Fitting a nanobody to a mixed surface on a Glycomyces protein

A surface that combines strand backbone, hydrophobic side chains and charged groups poses an awkward chemical problem. A binder gains by covering the greasy parts, but any polar group it strips of water needs a new partner. The site considered here, on a tail specific protease domain-containing protein from Glycomyces, is such a surface.

The target sequence is: MAETEDQLLGEFQRGPAIFTVFQTAKDPNVIRVDCRDNGGGPNPAATFLEGIGEPPYWHGAWNRDRWCPWIVAETRKVVKKPH

The starting nanobody is: EVQLVESGGGLVQPGGSLRLSCAASGRTASRYSLAWFRQAPGQEREFVAGILWLSGYTLYADSVRGRFTNSRDNSKNTLYLQMNSLRAEDTAVYYCAATSSGVVRGLTDADGLDYWGQGTLVTVSS

The two are predicted to dock like this:
């Protein structure tokens, strides 16, 4: 289970894959994206170590996934703060 | 179109418990996140608790955390709110609301909700 102090910011999906976005409690600049699908999870997909405006670290085979730009775009929509 | 029907409200003594239900129906109801809001007289509607539809993660307002528990019946698109340790300040009309957004701010801000039920009254009084 996610840490009790990490802040859930939102979620999105692509087919059976569900992506869940958290702001970590330990470092508010760190955004974690987990993925759950028919094969299991949730498992790490991306970690934005230097804020949402920078490219993330991709976990495992995700770094070769053709949906990486889309995952970044959807994550940014979830993280965008209201004015 | 989504239709929301709340039930389970009533009169309860302080310290008591009550369980609210929100039945969501409609062809696309399964694609909506659900939330409870409440409104006391003279106040704006305030977020109480919610559940993100895709992941099933639950969210709580600070004022109810530890006392209220959200849950969902996997078979029926029904959201429950178990309210324990009720206080006089919990007295309000409780509304179920729905949004297709996966963004938490779209669930916790009343302006982000697309559909609303008619409400069920909870009165906490001696």
């Amino acid at each position: 289970m996610a840490e009790t102090e990490d802040q859930l910011l939102g979620e999105f999906q692509r087919g059976p894959a569900i992506f869940t976005v958290f702001q970590t409690a330990k470092d508010p600049n760190v955004i974690r994206v987990d993925c759950r699908d028919n094969g299991g999870g949730p498992n790490p997909a991306a970690t934005f170590l230097e804020g949402i405006g920078e490219p993330p670290y991709w976990h495992g085979a995700w770094n070769r996934d053709r949906w990486c730009p889309w995952i970044v775009a959807e994550t940014r929509k979830v993280v965008k703060k209201p004015h | 179109e989504v239709q929301l029907v709340e039930s389970g409200g009533g009169l309860v003594q302080p310290g008591g418990s009550l369980r609210l239900s929100c039945a969501a129906s409609g062809r696309t109801a399964s694609r909506y996140s659900l939330a409870w809001f409440r409104q006391a007289p003279g106040q704006e509607r305030e977020f109480v608790a919610g559940i993100l539809w895709l992941s099933g993660y639950t969210l709580y307002a600070d004022s109810v955390r530890g006392r209220f528990t959200n849950s969902r019946d996997n078979s029926k698109n029904t959201l429950y709110l178990q309210m324990n340790s009720l206080r006089a300040e919990d007295t309000a009309v409780y509304y179920c609301a729905a949004t297709s957004s996966g963004v938490v701010r779209g669930l916790t801000d009343a302006d982000g909700l697309d559909y609303w039920g008619q409400g069920t009254l909870v009165t906490v009084s001696s």

Every structure and binding outcome below comes from a computational prediction, and none is measured. Residues are numbered sequentially along each chain rather than by an antibody scheme. Each trial is compared with the baseline, the best design up to that point.

At the start, the binder's CDR2 loop meets target Leu8, Glu11, Phe12 and Gln13. Its CDR3 loop pairs backbone to backbone with the same strand and also reaches target Val78, Lys80 and Pro82.

When L52I/L54Y/S55A is applied in the first trial, contact with the target should weaken sharply. In the baseline's CDR2, Leu52 rests on target Leu8 and Glu11, Leu54 lies along target Glu11 to Gln13, and Ser55 hydrogen-bonds to that glutamate. The variant reshapes both leucines and removes the hydroxyl. It cannot be placed reliably on the target, and no single substitution can be blamed.

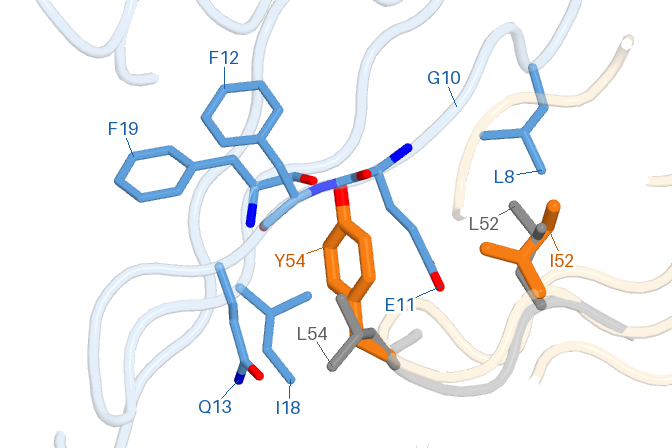
L54Y and L52I are laid onto the earlier pose near target Leu8, Glu11, Phe12 and Gln13, with old side chains gray, new ones orange and target residues blue. These views use one predicted model apiece and draw its polar contacts as dashes; some don't hold up in repeat predictions, and the text doesn't count them.

If V103D were made, binding would probably be severely compromised. Val103 in CDR3 sits against Val78 in a target helix, whereas the aspartate variant finds no convincing position. A likely reason is the cost of pressing a carboxylate against a hydrophobic side chain.

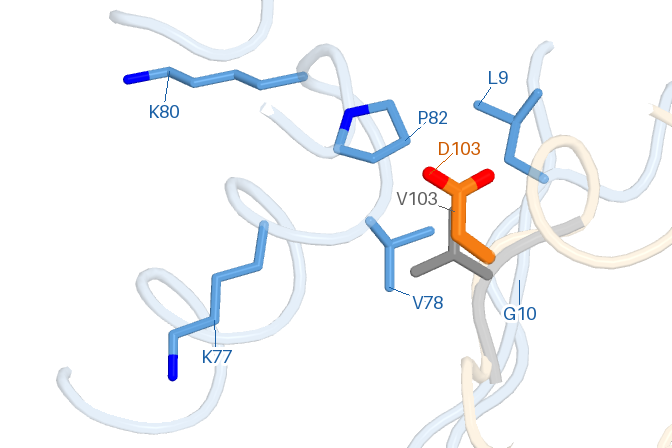
V103D is shown with target Leu9, Lys77, Val78 and Lys80.

Applied to this binder, S55H/R105D is predicted to be highly detrimental. Binder Ser55 bonds to target Glu11, while Arg105 in CDR3 bonds to the backbone of target Lys80 and leans on Pro82. No dependable complex emerges, which could reflect the bulkier histidine, the short, oppositely charged aspartate, or both.

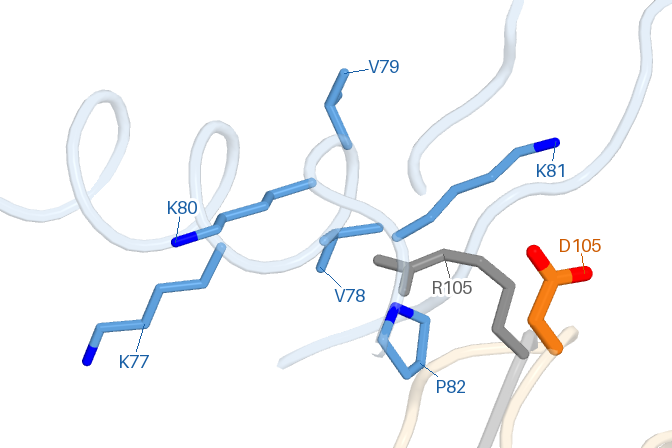
R105D is shown with target Lys80, Lys81 and Pro82.

With S55V, predicted binding holds about steady. Binder residue 55 loses its side-chain hydrogen bond to target Glu11 but keeps its backbone one, and the valine now touches target Ile18 and Arg36. New packing may offset the lost bond. The baseline keeps serine.

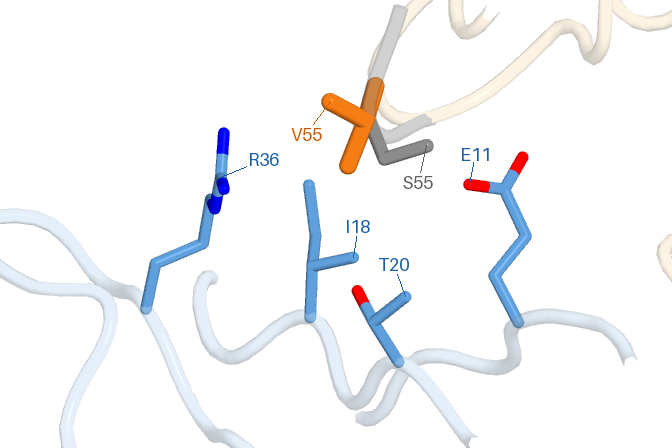
S55V is shown with target Glu11, Ile18, Thr20 and Arg36.

Under the S55F/V103L variant, interaction with the target is expected to be strongly disfavoured. A large ring replaces the serine beside target Glu11, and a longer, differently branched chain replaces the valine on target Val78. Crowding is plausible at either spot, but the modelled complex is too uncertain to show it.

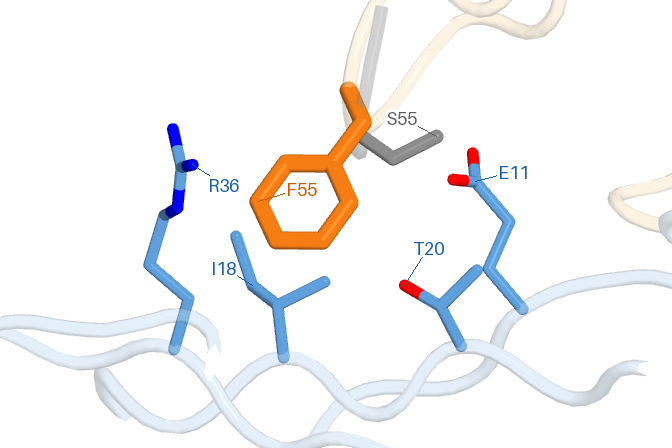
S55F is shown with target Glu11, Ile18, Thr20 and Arg36.

When V104Q is applied, the predicted hold on the target weakens greatly. Val104 in CDR3 nestles against target Leu8 and Leu9 and shares a backbone hydrogen bond with Leu9. With glutamine, the binder has no reliable placement, perhaps because a flexible polar amide suits the two leucines poorly.

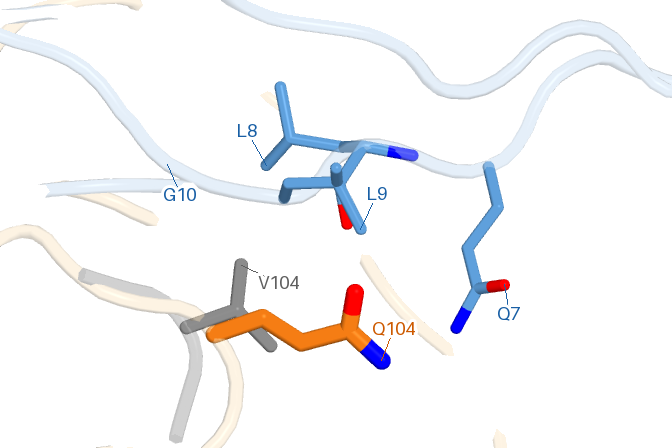
V104Q is shown with target Gln7, Leu8, Leu9 and Gly10.

If L59F/V103I were made, modelled binding would probably be improved. Leu59 in CDR2 has no lasting contact, but Phe59 reaches target Leu8. Binder Ile103 stays on target Val78, and binder Leu52 gains a contact with target Gly10. Fuller hydrophobic coverage is a reasonable explanation, although the two contributions cannot be separated. Both substitutions enter the baseline.

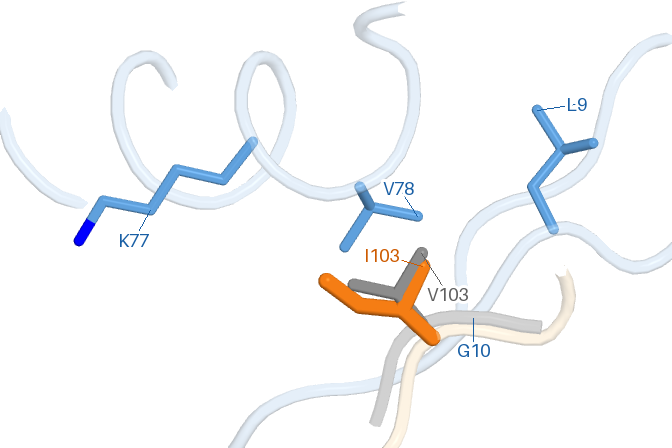
V103I is shown with target Leu9, Gly10, Lys77 and Val78.

Applied to this new baseline, I103R is predicted to be detrimental to binding. Arginine gives up the packing against target Val78 and instead hydrogen-bonds to the backbone of target Lys77. That bond apparently does not repay the lost hydrophobic contact, and isoleucine stays.

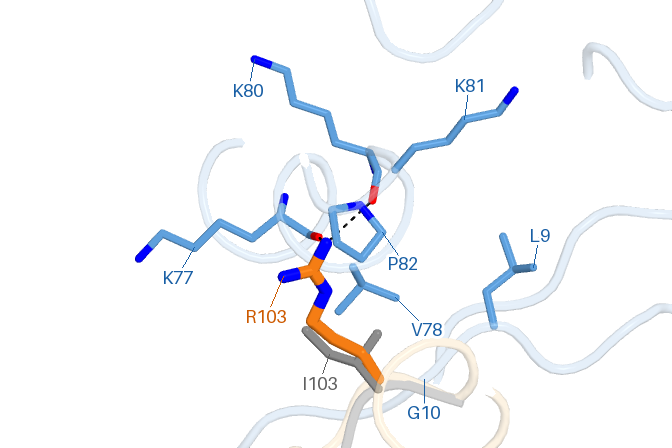
I103R is shown with target Lys77, Val78 and Lys80.

With W53G, predicted binding improves. This CDR2 position bonds to target Glu11 through its backbone both before and after, so the contacts do not explain the gain. Glycine may let the loop settle more comfortably than a bulky indole does. It is carried forward.

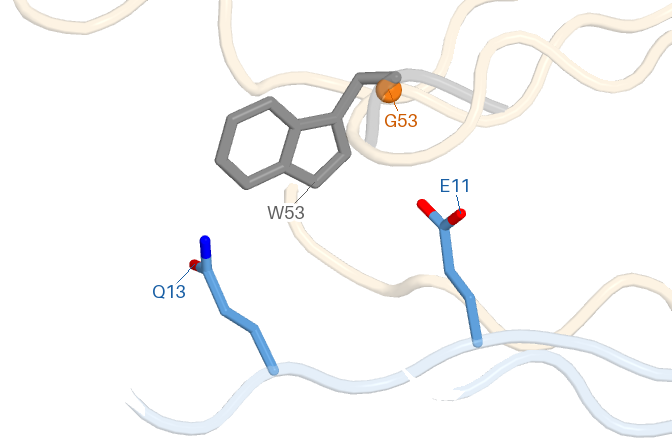
W53G is shown with target Glu11 and Gln13.

Under the L54G/S55I/Y57V variant, interaction is expected to be heavily disfavoured. Binder residue 54 loses its packing on target Glu11, Phe12, Gln13 and Ile18, along with a backbone bond to Arg36. Binder Ile55 touches target Thr20 but lacks serine's side-chain bond to Glu11. Binder Val57 keeps target Leu8 without reaching Thr20 and Phe22 as tyrosine does, and binder Leu52 slips off target Gly10. Together, the changes seem to hollow out the CDR2 surface.

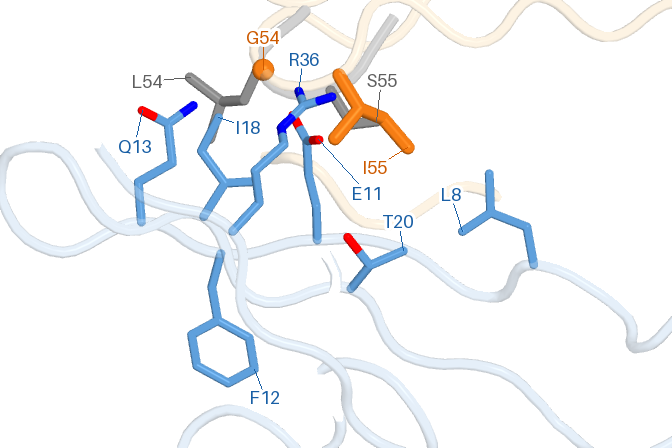
L54G and S55I are shown with target Glu11, Phe12, Gln13, Ile18 and Thr20.

When G102F/T108I is applied, predicted binding should persist essentially unchanged. In CDR3, Phe102 preserves glycine's backbone pairing with target Glu11 and adds packing against it, while residue 108 makes no stable contact in either form. The added packing brings no evident net benefit, and neither substitution is kept.

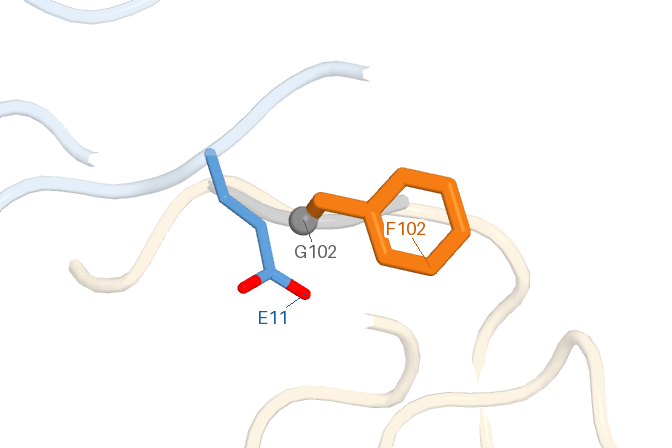
G102F is shown with target Glu11.

If R31P/L54T/I103D were made, binding would probably be badly compromised. In the baseline, Arg31 in CDR1 hydrogen-bonds to target Gln13, binder Leu54 covers the neighbouring strand surface, and binder Ile103 meets target Val78. The variant yields no trustworthy arrangement. Aspartate at 103 has already fared poorly alone, though proline and the smaller threonine may add to the damage.

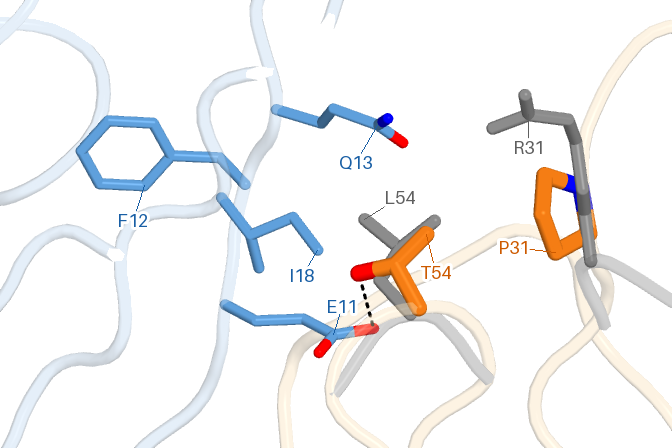
L54T and R31P are shown with target Glu11, Phe12, Gln13 and Ile18.

Applied to the baseline, T28D/T58Y/R105W is predicted to be beneficial for binding. By this stage, binder Arg105 only rests against target Lys81. Tryptophan spreads across target Lys80, Lys81 and Pro82 and hydrogen-bonds to the backbone of Val78. An indole suits the hydrocarbon parts of lysine and proline, making it the likeliest contributor, though it is not tested alone. Residue 28 in CDR1 still has no steady contact, and residue 58 in CDR2 still only grazes target Leu8. All three substitutions are kept.

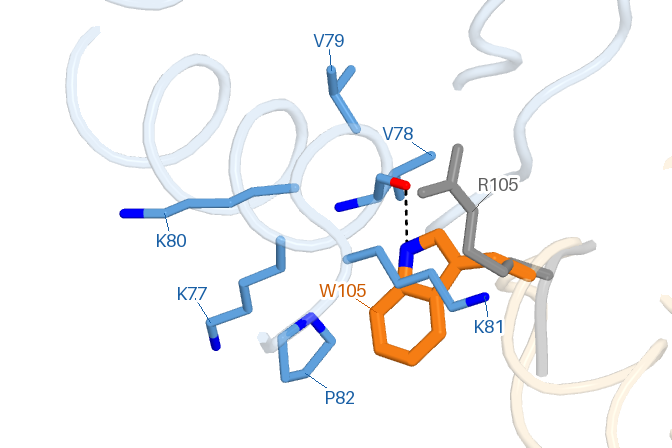
R105W is shown with target Val78, Lys80, Lys81 and Pro82.

With L52F/G53W, predicted binding weakens drastically. Binder Leu52 fits against target Leu8, Gly10 and Glu11, and binder Gly53 bonds to that glutamate through its backbone. Two adjacent aromatic side chains may overfill this part of CDR2, but there is no credible bound structure to inspect. The pair also undoes the helpful W53G.

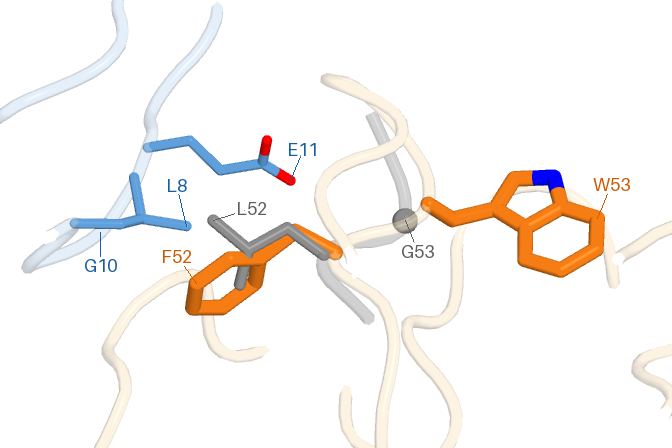
L52F and G53W are shown with target Leu8, Gly10 and Glu11.

Under the L54I variant, interaction is expected to be disfavoured. Isoleucine keeps the backbone bond to target Glu11 and the packing on Glu11 and Ile18, but loses Gln13 and the backbone bond to Arg36. Since the two side chains are isomers, shape appears to matter here beyond hydrophobicity.

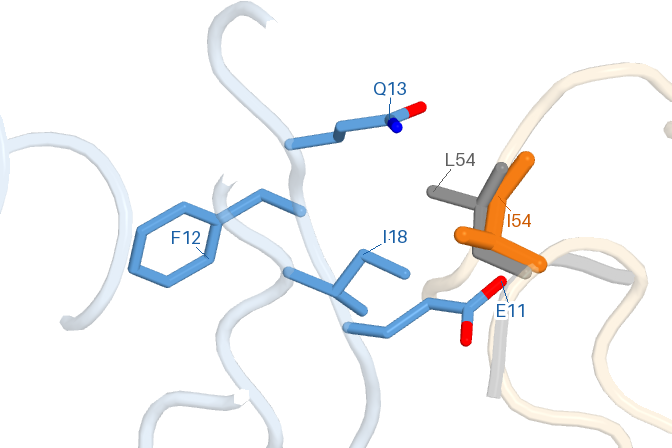
L54I is shown with target Glu11, Phe12, Gln13 and Ile18.

When G102H is applied, modelled binding should weaken. Histidine retains the backbone pairing with target Glu11 and adds both packing and a side-chain hydrogen bond to it, while binder Leu54 regains target Phe12. These contacts do not explain the decline. Because phenylalanine is tolerated here alongside T108I, the cost of desolvating a polar ring is a better guess than size.

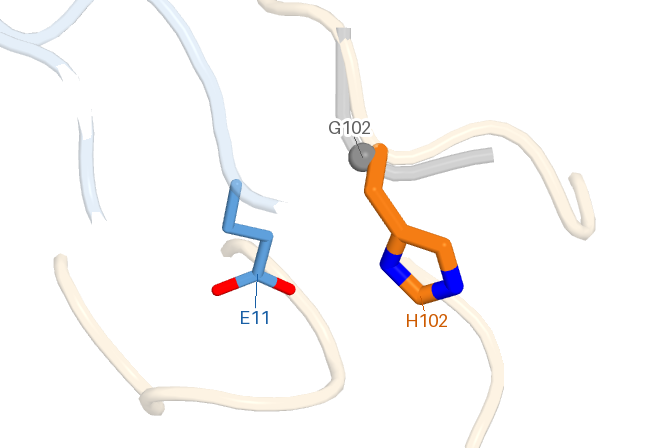
G102H is shown with target Glu11.

The best design overall carries T28D/W53G/T58Y/L59F/V103I/R105W. It is predicted to bind far better than the starting nanobody, with a confidently modelled interface.

Its sequence is: EVQLVESGGGLVQPGGSLRLSCAASGRDASRYSLAWFRQAPGQEREFVAGILGLSGYYFYADSVRGRFTNSRDNSKNTLYLQMNSLRAEDTAVYYCAATSSGIVWGLTDADGLDYWGQGTLVTVSS

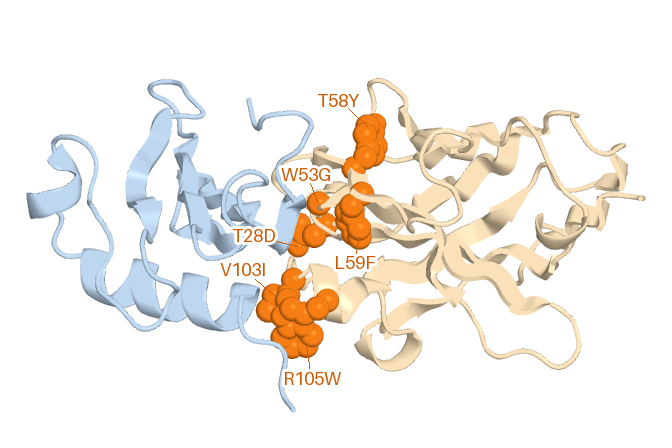
The whole final complex is shown with the target pale blue, the binder pale orange and side chains that differ from the start as orange spheres.

The predictions favour a binder that grips the target strand with backbone hydrogen bonds, from binder residues 53 to 55 and 102 to target Glu11, and from binder Val104 to target Leu9. Around those bonds they favour well-fitted hydrophobic packing. In CDR2, that means leucines at 52 and 54, aromatic rings at 57 and 59 against target Leu8, glycine at 53, and a small residue such as serine or valine at 55. In CDR3, it means isoleucine or valine at 103 on target Val78, valine at 104, and probably tryptophan at 105 across target Lys80 to Pro82. Binder Arg31 adds a hydrogen bond to target Gln13.

On the binder, the predictions argue against charge at 103, glutamine at 104, histidine at 102 and even a modest reshaping of Leu54. Less certainly, since those substitutions come in combinations, they also discourage large rings at 52 and 55 and aspartate at 105.